# Nanobody mutations against ribosome modulation factor

The target is ribosome modulation factor from Pseudomonadaceae: MTHSEKDQHWSLESLTKAYQQGYMAGLAGHSSQTQPFDASVPAAAWEAGWVDGEGQRRLSEEKLNRTPAADNPSANRKRA

The starting nanobody, numbered sequentially along its chain: QVQLVESGGGSVQAGGSLRLSCAASGSIDSILATGWYRQAPGKQRELVAAIFPFGGKFYADFVKGRFTISRDNAKNTVYLQMNSLKPEDTAVYYCKALLEDERNPDDTDGYWGQGTQVTVSS

A model of the two together, with the target as the first chain:
């Protein structure tokens, strides 16, 4: 497999789009292995986004799951 | 609209360090990403590093490990710390900011600084 070519014409625009795609994947809880790029440069931008989105997902989950006294951790969608 | 002003360029010997600054003013709340490019004589302008809205960073393969991009939100300034400089790093370095285009959200508007010269002698 050649890591070919894409001619070093990586632009801030294209990398920002790759970053945003990674951010949405990390926020959604998708695996970082779903990285869609063959070339290393946009892959790195996507992975940076994924890390940031996954971090935001963890913060959001911490806010939803901050009732540690509940012994059944998954039974909280409901009445209360 | 934003204005970008680079500073920090200059001449150093190989192995030396410089810190470039890109100060932004104007509609800075609309910035989606800020990047550093460089252009050596006779070559195309190439992306060196970028910083994204939530702190993610990108570095081109040729500069990873030697350069660090960072952002000071209080000063609206993005920095490029350049260590272990080599003669091949000699170029004009440009800061670029991308703003979200309000009329067309699938598009972005790019704004460039004036450039700052970095010269690395052997």
């Amino acid at each position: 497999m050649t890591h070919s070519e894409k001619d070093q014409h990586w632009s801030l625009e294209s990398l920002t789009k790759a970053y945003q795609q990674g951010y949405m994947a990390g926020l959604a809880g998708h695996s970082s292995q779903t990285q869609p790029f063959d070339a290393s440069v946009p892959a790195a931008a996507w992975e940076a986004g994924w890390v940031d989105g996954e971090g935001q997902r963890r913060l959001s989950e911490e806010k939803l799951n901050r009732t540690p006294a509940a012994d059944n951790p998954s039974a909280n969608r409901k009445r209360a | 609209q934003v204005q970008l002003v680079e500073s920090g360029g200059g001449s150093v010997q190989a192995g030396g360090s410089l810190r470039l600054s890109c100060a932004a003013s104007g509609s800075i709340d609309s910035i989606l990403a800020t990047g550093w490019y460089r252009q050596a004589p006779g070559k195309q302008r190439e992306l060196v590093a970028a910083i994204f809205p939530f702190g993610g960073k990108f570095y081109a393969d040729f500069v990873k490990g030697r350069f660090t991009i960072s952002r000071d939100n209080a000063k609206n300034t993005v920095y490029l710390q350049m260590n272990s400089l080599k003669p091949e790093d000699t170029a004009v370095y440009y800061c670029k900011a991308l703003l979200e285009d309000e009329r067309n959200p699938d598009d972005t508007d790019g704004y460039w600084g004036q450039g700052t010269q970095v010269t690395v002698s052997s």

All structures here, and all verdicts on whether a mutation helps, harms or preserves binding, are computed rather than measured.

## CDR2 and CDR3

Problem 1. The starting nanobody is the incumbent. What happens when it receives F52Y in CDR2 and L98W in CDR3?

Solution. The result is a large predicted loss. Binder F52 packs against target L15, T16 and Y19, and binder L98 against target L12 and E13, but the mutant cannot be placed reliably. The added bulk may crowd these sites, though neither mutation can be blamed individually.

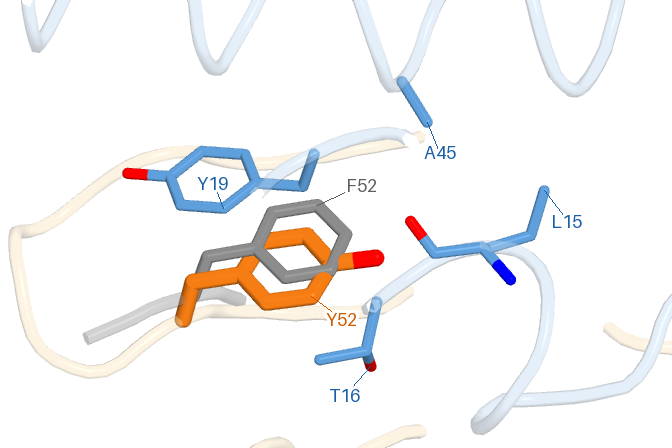
F52Y beside target L15, T16, Y19 and A45, with the old side chain gray, the new one orange and target residues blue. These views use one predicted model apiece and draw its polar contacts as dashes; the description keeps to bonds found in a majority of the models.

Problem 2. What does G110S do in CDR3?

Solution. It is predicted to be harmful. The glycine has no steady target contact, and serine only grazes target E13. The contacts do not explain the loss; perhaps the loop needs glycine's flexibility.

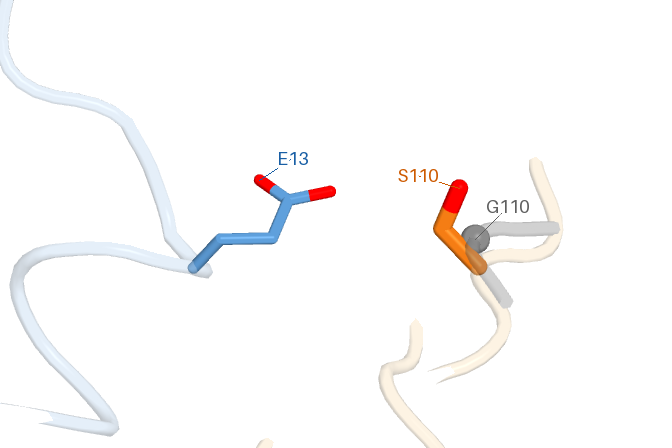
G110S with target E13.

Problem 3. How does L99F, also in CDR3, fare?

Solution. It is predicted to be tolerated. Neither leucine nor phenylalanine touches the target consistently, so the ring apparently has little to contribute. The incumbent stays.

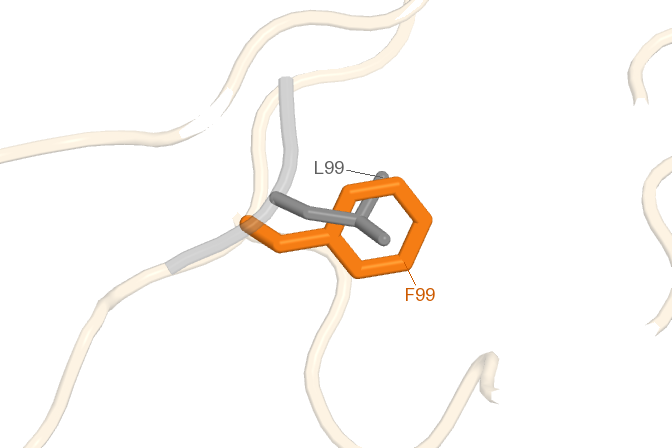
L99F, with no target residue near enough to draw.

## Around target L12 and L15

Problem 4. What follows from G35F in CDR1?

Solution. Predicted binding is reduced. The glycine just brushes target L12, whereas phenylalanine packs against target V41 in a different pose. The ring probably does not fit the original arrangement.

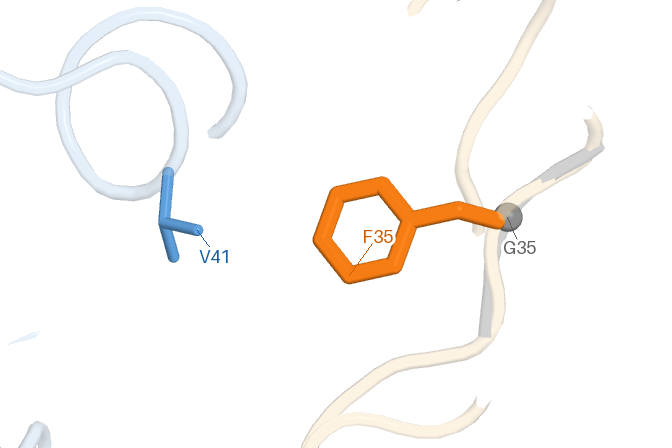
G35F with target V41, the old binder overlaid on the new pose.

Problem 5. What is the effect of F52I together with K96V in CDR3?

Solution. The pair is predicted to be severely damaging, and no dependable pose emerges. Binder K96 packs against target L12 and forms a salt bridge with E13, which uncharged valine cannot do. Isoleucine also removes the ring lying on target L15, T16 and Y19. Either mutation could be responsible.

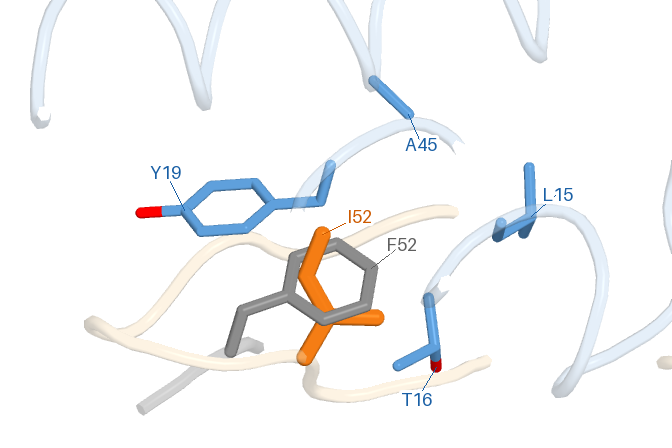
F52I with target L15, T16, Y19 and A45.

Problem 6. And if F52I is paired with L98W?

Solution. This too gives a large predicted loss, with the placement uncertain. The design alters both the ring against target Y19 and the leucine against target L12 and E13, so their effects cannot be separated.

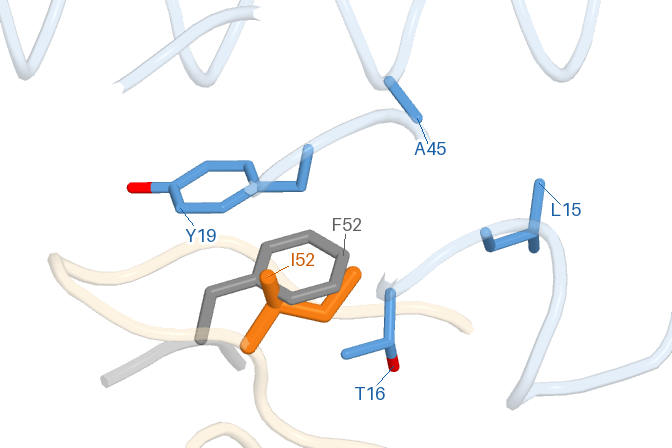
F52I beside target L15, T16, Y19 and A45.

## The CDR2 loop near target D52

Problem 7. How does F54W affect the design?

Solution. It is expected to reduce affinity. Phenylalanine rests on target Y23 and D52, while tryptophan lies on Y19 instead. Binder P53 loses its contact with that tyrosine, and binder A33 loses target T16, suggesting that the larger ring displaces its neighbors.

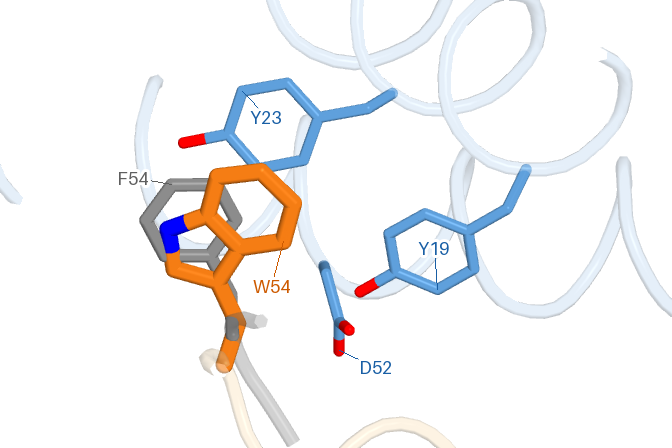
F54W with target Y19, Y23 and D52.

Problem 8. What about G55V, one position along?

Solution. Predicted binding is essentially unchanged. Glycine only skims target Y19 and D52; the valine backbone hydrogen-bonds to D52, but binder A33 loses target T16. These effects may cancel, and the mutation is not kept.

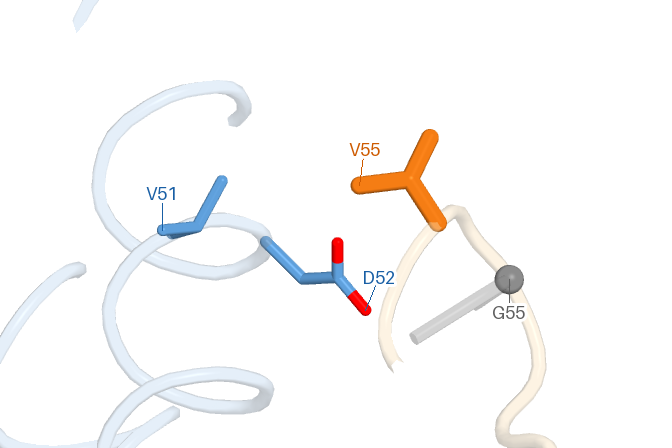
G55V with target V51 and D52.

Problem 9. What do F54I and L98P do together?

Solution. They are expected to reduce affinity sharply, leaving no trustworthy pose. Isoleucine removes the ring on target Y23 and D52. Proline replaces the leucine on target L12 and E13 and may distort the CDR3 backbone. Their individual shares are unknown.

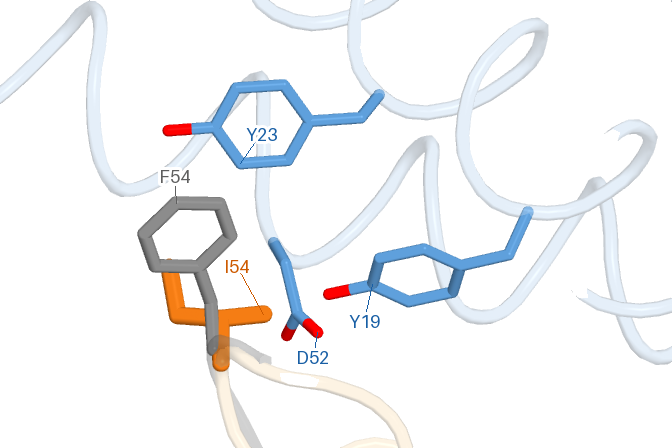
F54I with target Y19, Y23 and D52.

## CDR1 and the neighboring loops

Problem 10. What is the consequence of A33F in CDR1?

Solution. There is a predicted loss. Alanine's methyl group sits against target L12 and T16, and with phenylalanine the binder finds no clear placement. The space is probably too tight for a ring.

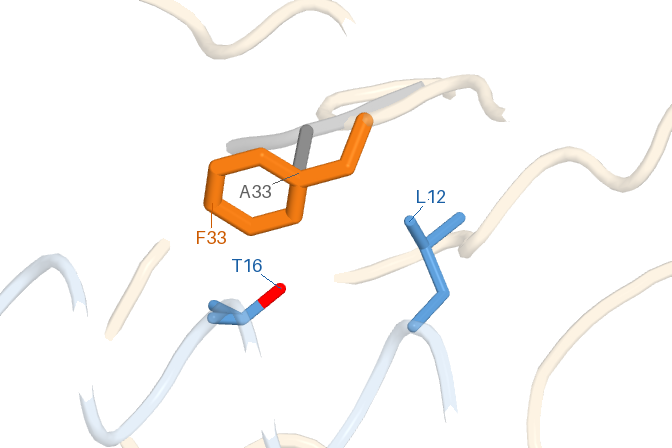
A33F with target L12 and T16.

Problem 11. How does F54S fare alongside T108K in CDR3?

Solution. The combination is predicted to be harmful. Serine hydrogen-bonds to target D52 through both side chain and backbone, and binder L32 gains target T16, but the ring contact with target Y23 disappears. Lysine has no steady partner, where threonine grazed target E13. The new bonds seemingly fail to compensate, although either mutation may carry the cost.

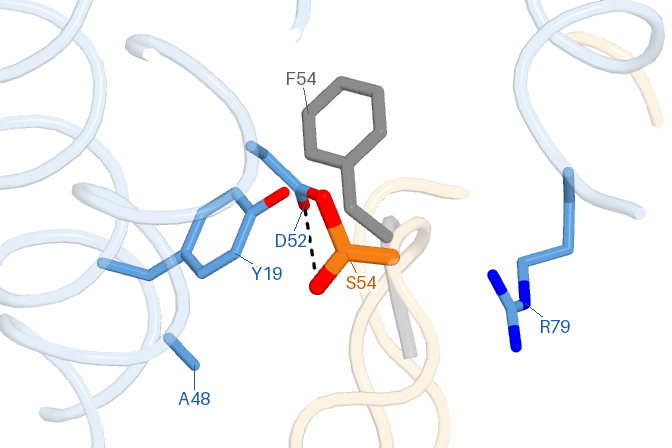
F54S with target Y19, A48, D52 and R79, the old binder overlaid on the new pose.

Problem 12. What does I28T do in CDR1?

Solution. It brings a predicted gain, and this design becomes the incumbent. Neither residue contacts the target steadily, so the contacts offer no explanation. A smaller, more polar side chain may suit the loop itself.

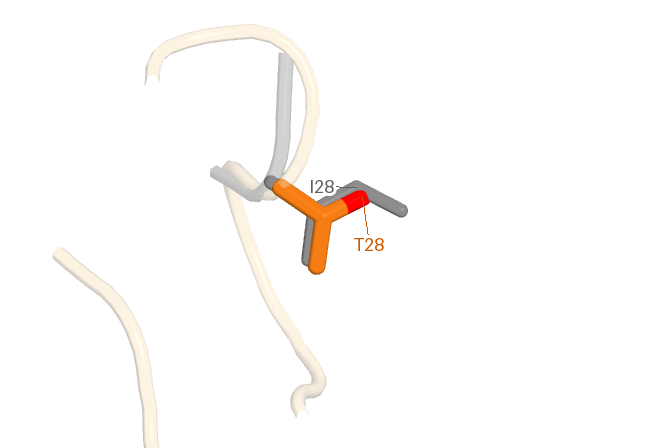
I28T, the old binder overlaid on the new pose, with no target residue near enough to draw.

## CDR2 and CDR3 along the target helices

Problem 13. With I28T in place, what does F52Q do?

Solution. Predicted binding is reduced. In this incumbent, binder F52 spans target L15, T16, Y19 and A45. Glutamine keeps T16 and Y19 and hydrogen-bonds to T16, but loses L15 and A45. One polar bond seems a poor substitute for covering this largely nonpolar patch.

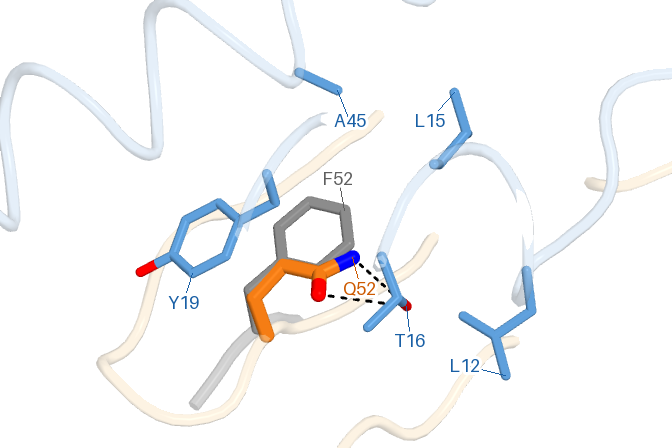
F52Q with target L12, L15, T16, Y19 and A45.

Problem 14. What does F52I do on its own?

Solution. It is predicted to be very damaging. Isoleucine retains only target Y19, and the pose shifts. Binder L47 picks up target W10 and S11, and binder F54 picks up Y19, but two hydrogen bonds vanish: binder Q44 to target H9, and the binder G56 backbone to target D52. Hydrophobicity alone appears insufficient without the broad, flat ring. This mutation could also explain much of the predicted loss in designs 5 and 6.

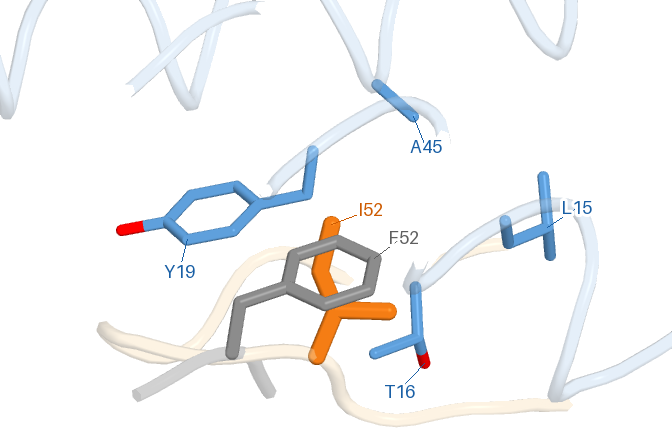
F52I against target L15, T16, Y19 and A45.

Problem 15. What results from F54I with D106Y in CDR3?

Solution. The pair is expected to reduce affinity. Isoleucine contacts target D52 in place of phenylalanine's Y23, and tyrosine lacks even the aspartate's faint contact with target K17. Binder L47 gains target W10, but the hydrogen bonds from binder Q44 and G56 are lost. Losing the ring may matter, though that effect is not isolated.

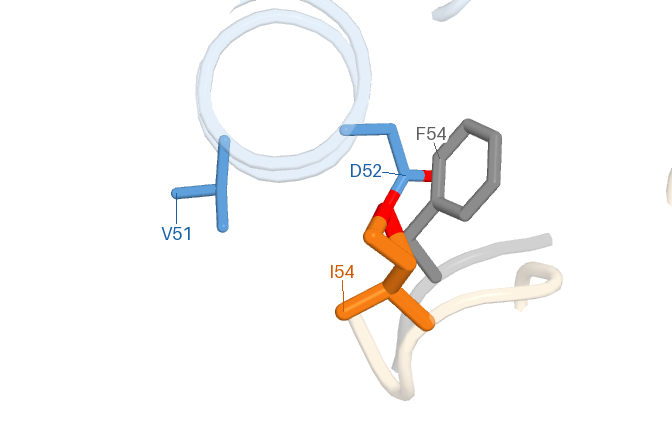
F54I with target V51 and D52, the old binder overlaid on the new pose.

Problem 16. How do P53R in CDR2 and T108I in CDR3 perform together?

Solution. They are predicted to be advantageous, and both join the incumbent. Arginine gives up proline's packing on target Y19 and has no steady partner, but binder F54 now reaches that tyrosine. Isoleucine packs against target K17, plausibly along its hydrocarbon stem, where threonine only brushed E13. Binder L47 also gains target L12. Neither mutation can be credited alone.

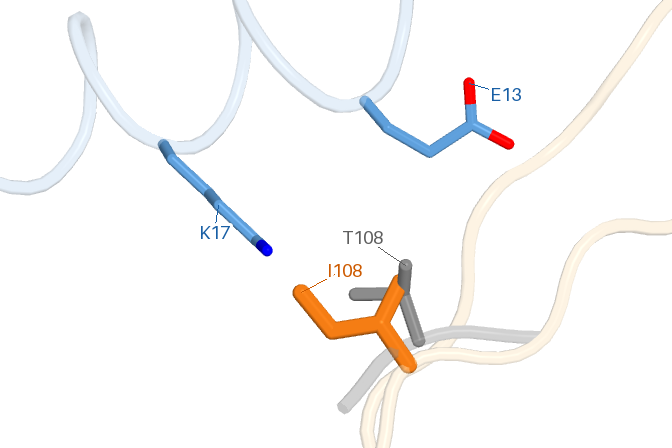
T108I with target E13 and K17.

Problem 17. What happens with F58A in CDR2?

Solution. It is expected to enhance affinity and is kept. Phenylalanine packs against target L15 and V41, whereas alanine meets A45. Binder L47 gains target W10 and L15, and binder F52 gains A45, although binder F54 loses target Y19 and binder I108 loses target K17. Removing the ring may let the neighboring side chains settle closer to the target.

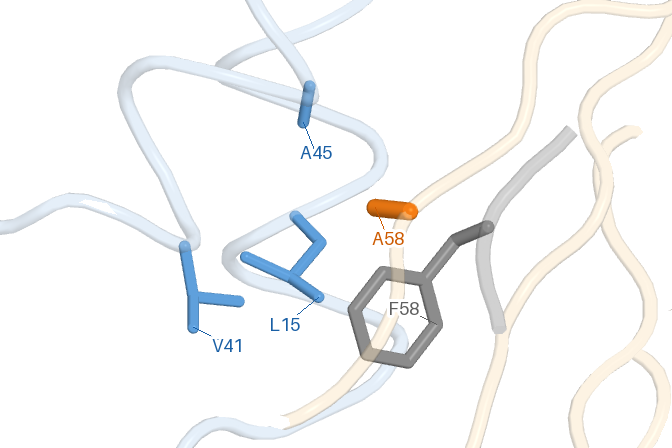
F58A with target L15, V41 and A45.

## What the target wants

The best design carries I28T, P53R, F58A and T108I. It shows a large predicted gain over the start, with a confidently modelled interface.

Its sequence: QVQLVESGGGSVQAGGSLRLSCAASGSTDSILATGWYRQAPGKQRELVAAIFRFGGKAYADFVKGRFTISRDNAKNTVYLQMNSLKPEDTAVYYCKALLEDERNPDDIDGYWGQGTQVTVSS

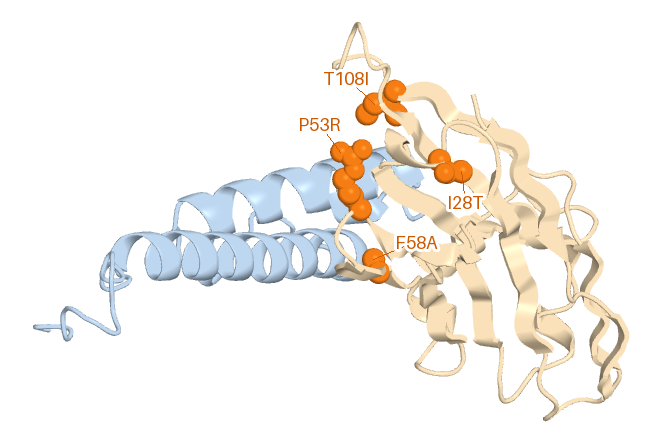
The final complex, with the target pale blue, the binder pale orange and side chains that differ from the start as orange spheres.

The predictions favor close nonpolar packing around target L12, L15, T16 and Y19. Phenylalanine at binder position 52 covers the last three and target A45, while a second at binder position 54 meets target Y23 and D52. Small residues suit binder positions 33, 35 and 58. Binder L47 covers target W10 and L15, and binder L98 covers target L12 and E13, though neither leucine is tested alone.

Polar contacts complete the modelled interface. Binder K96 forms a salt bridge with target E13, binder Y37 hydrogen-bonds to the target L12 backbone, the binder G56 backbone to target D52, and binder D61 to target S40.

Away from these contacts, the predictions favor threonine at binder position 28 and glycine at 110. They argue against replacing binder F52 or F54, putting rings at binder positions 33 or 35, and trading broad packing for a new hydrogen bond.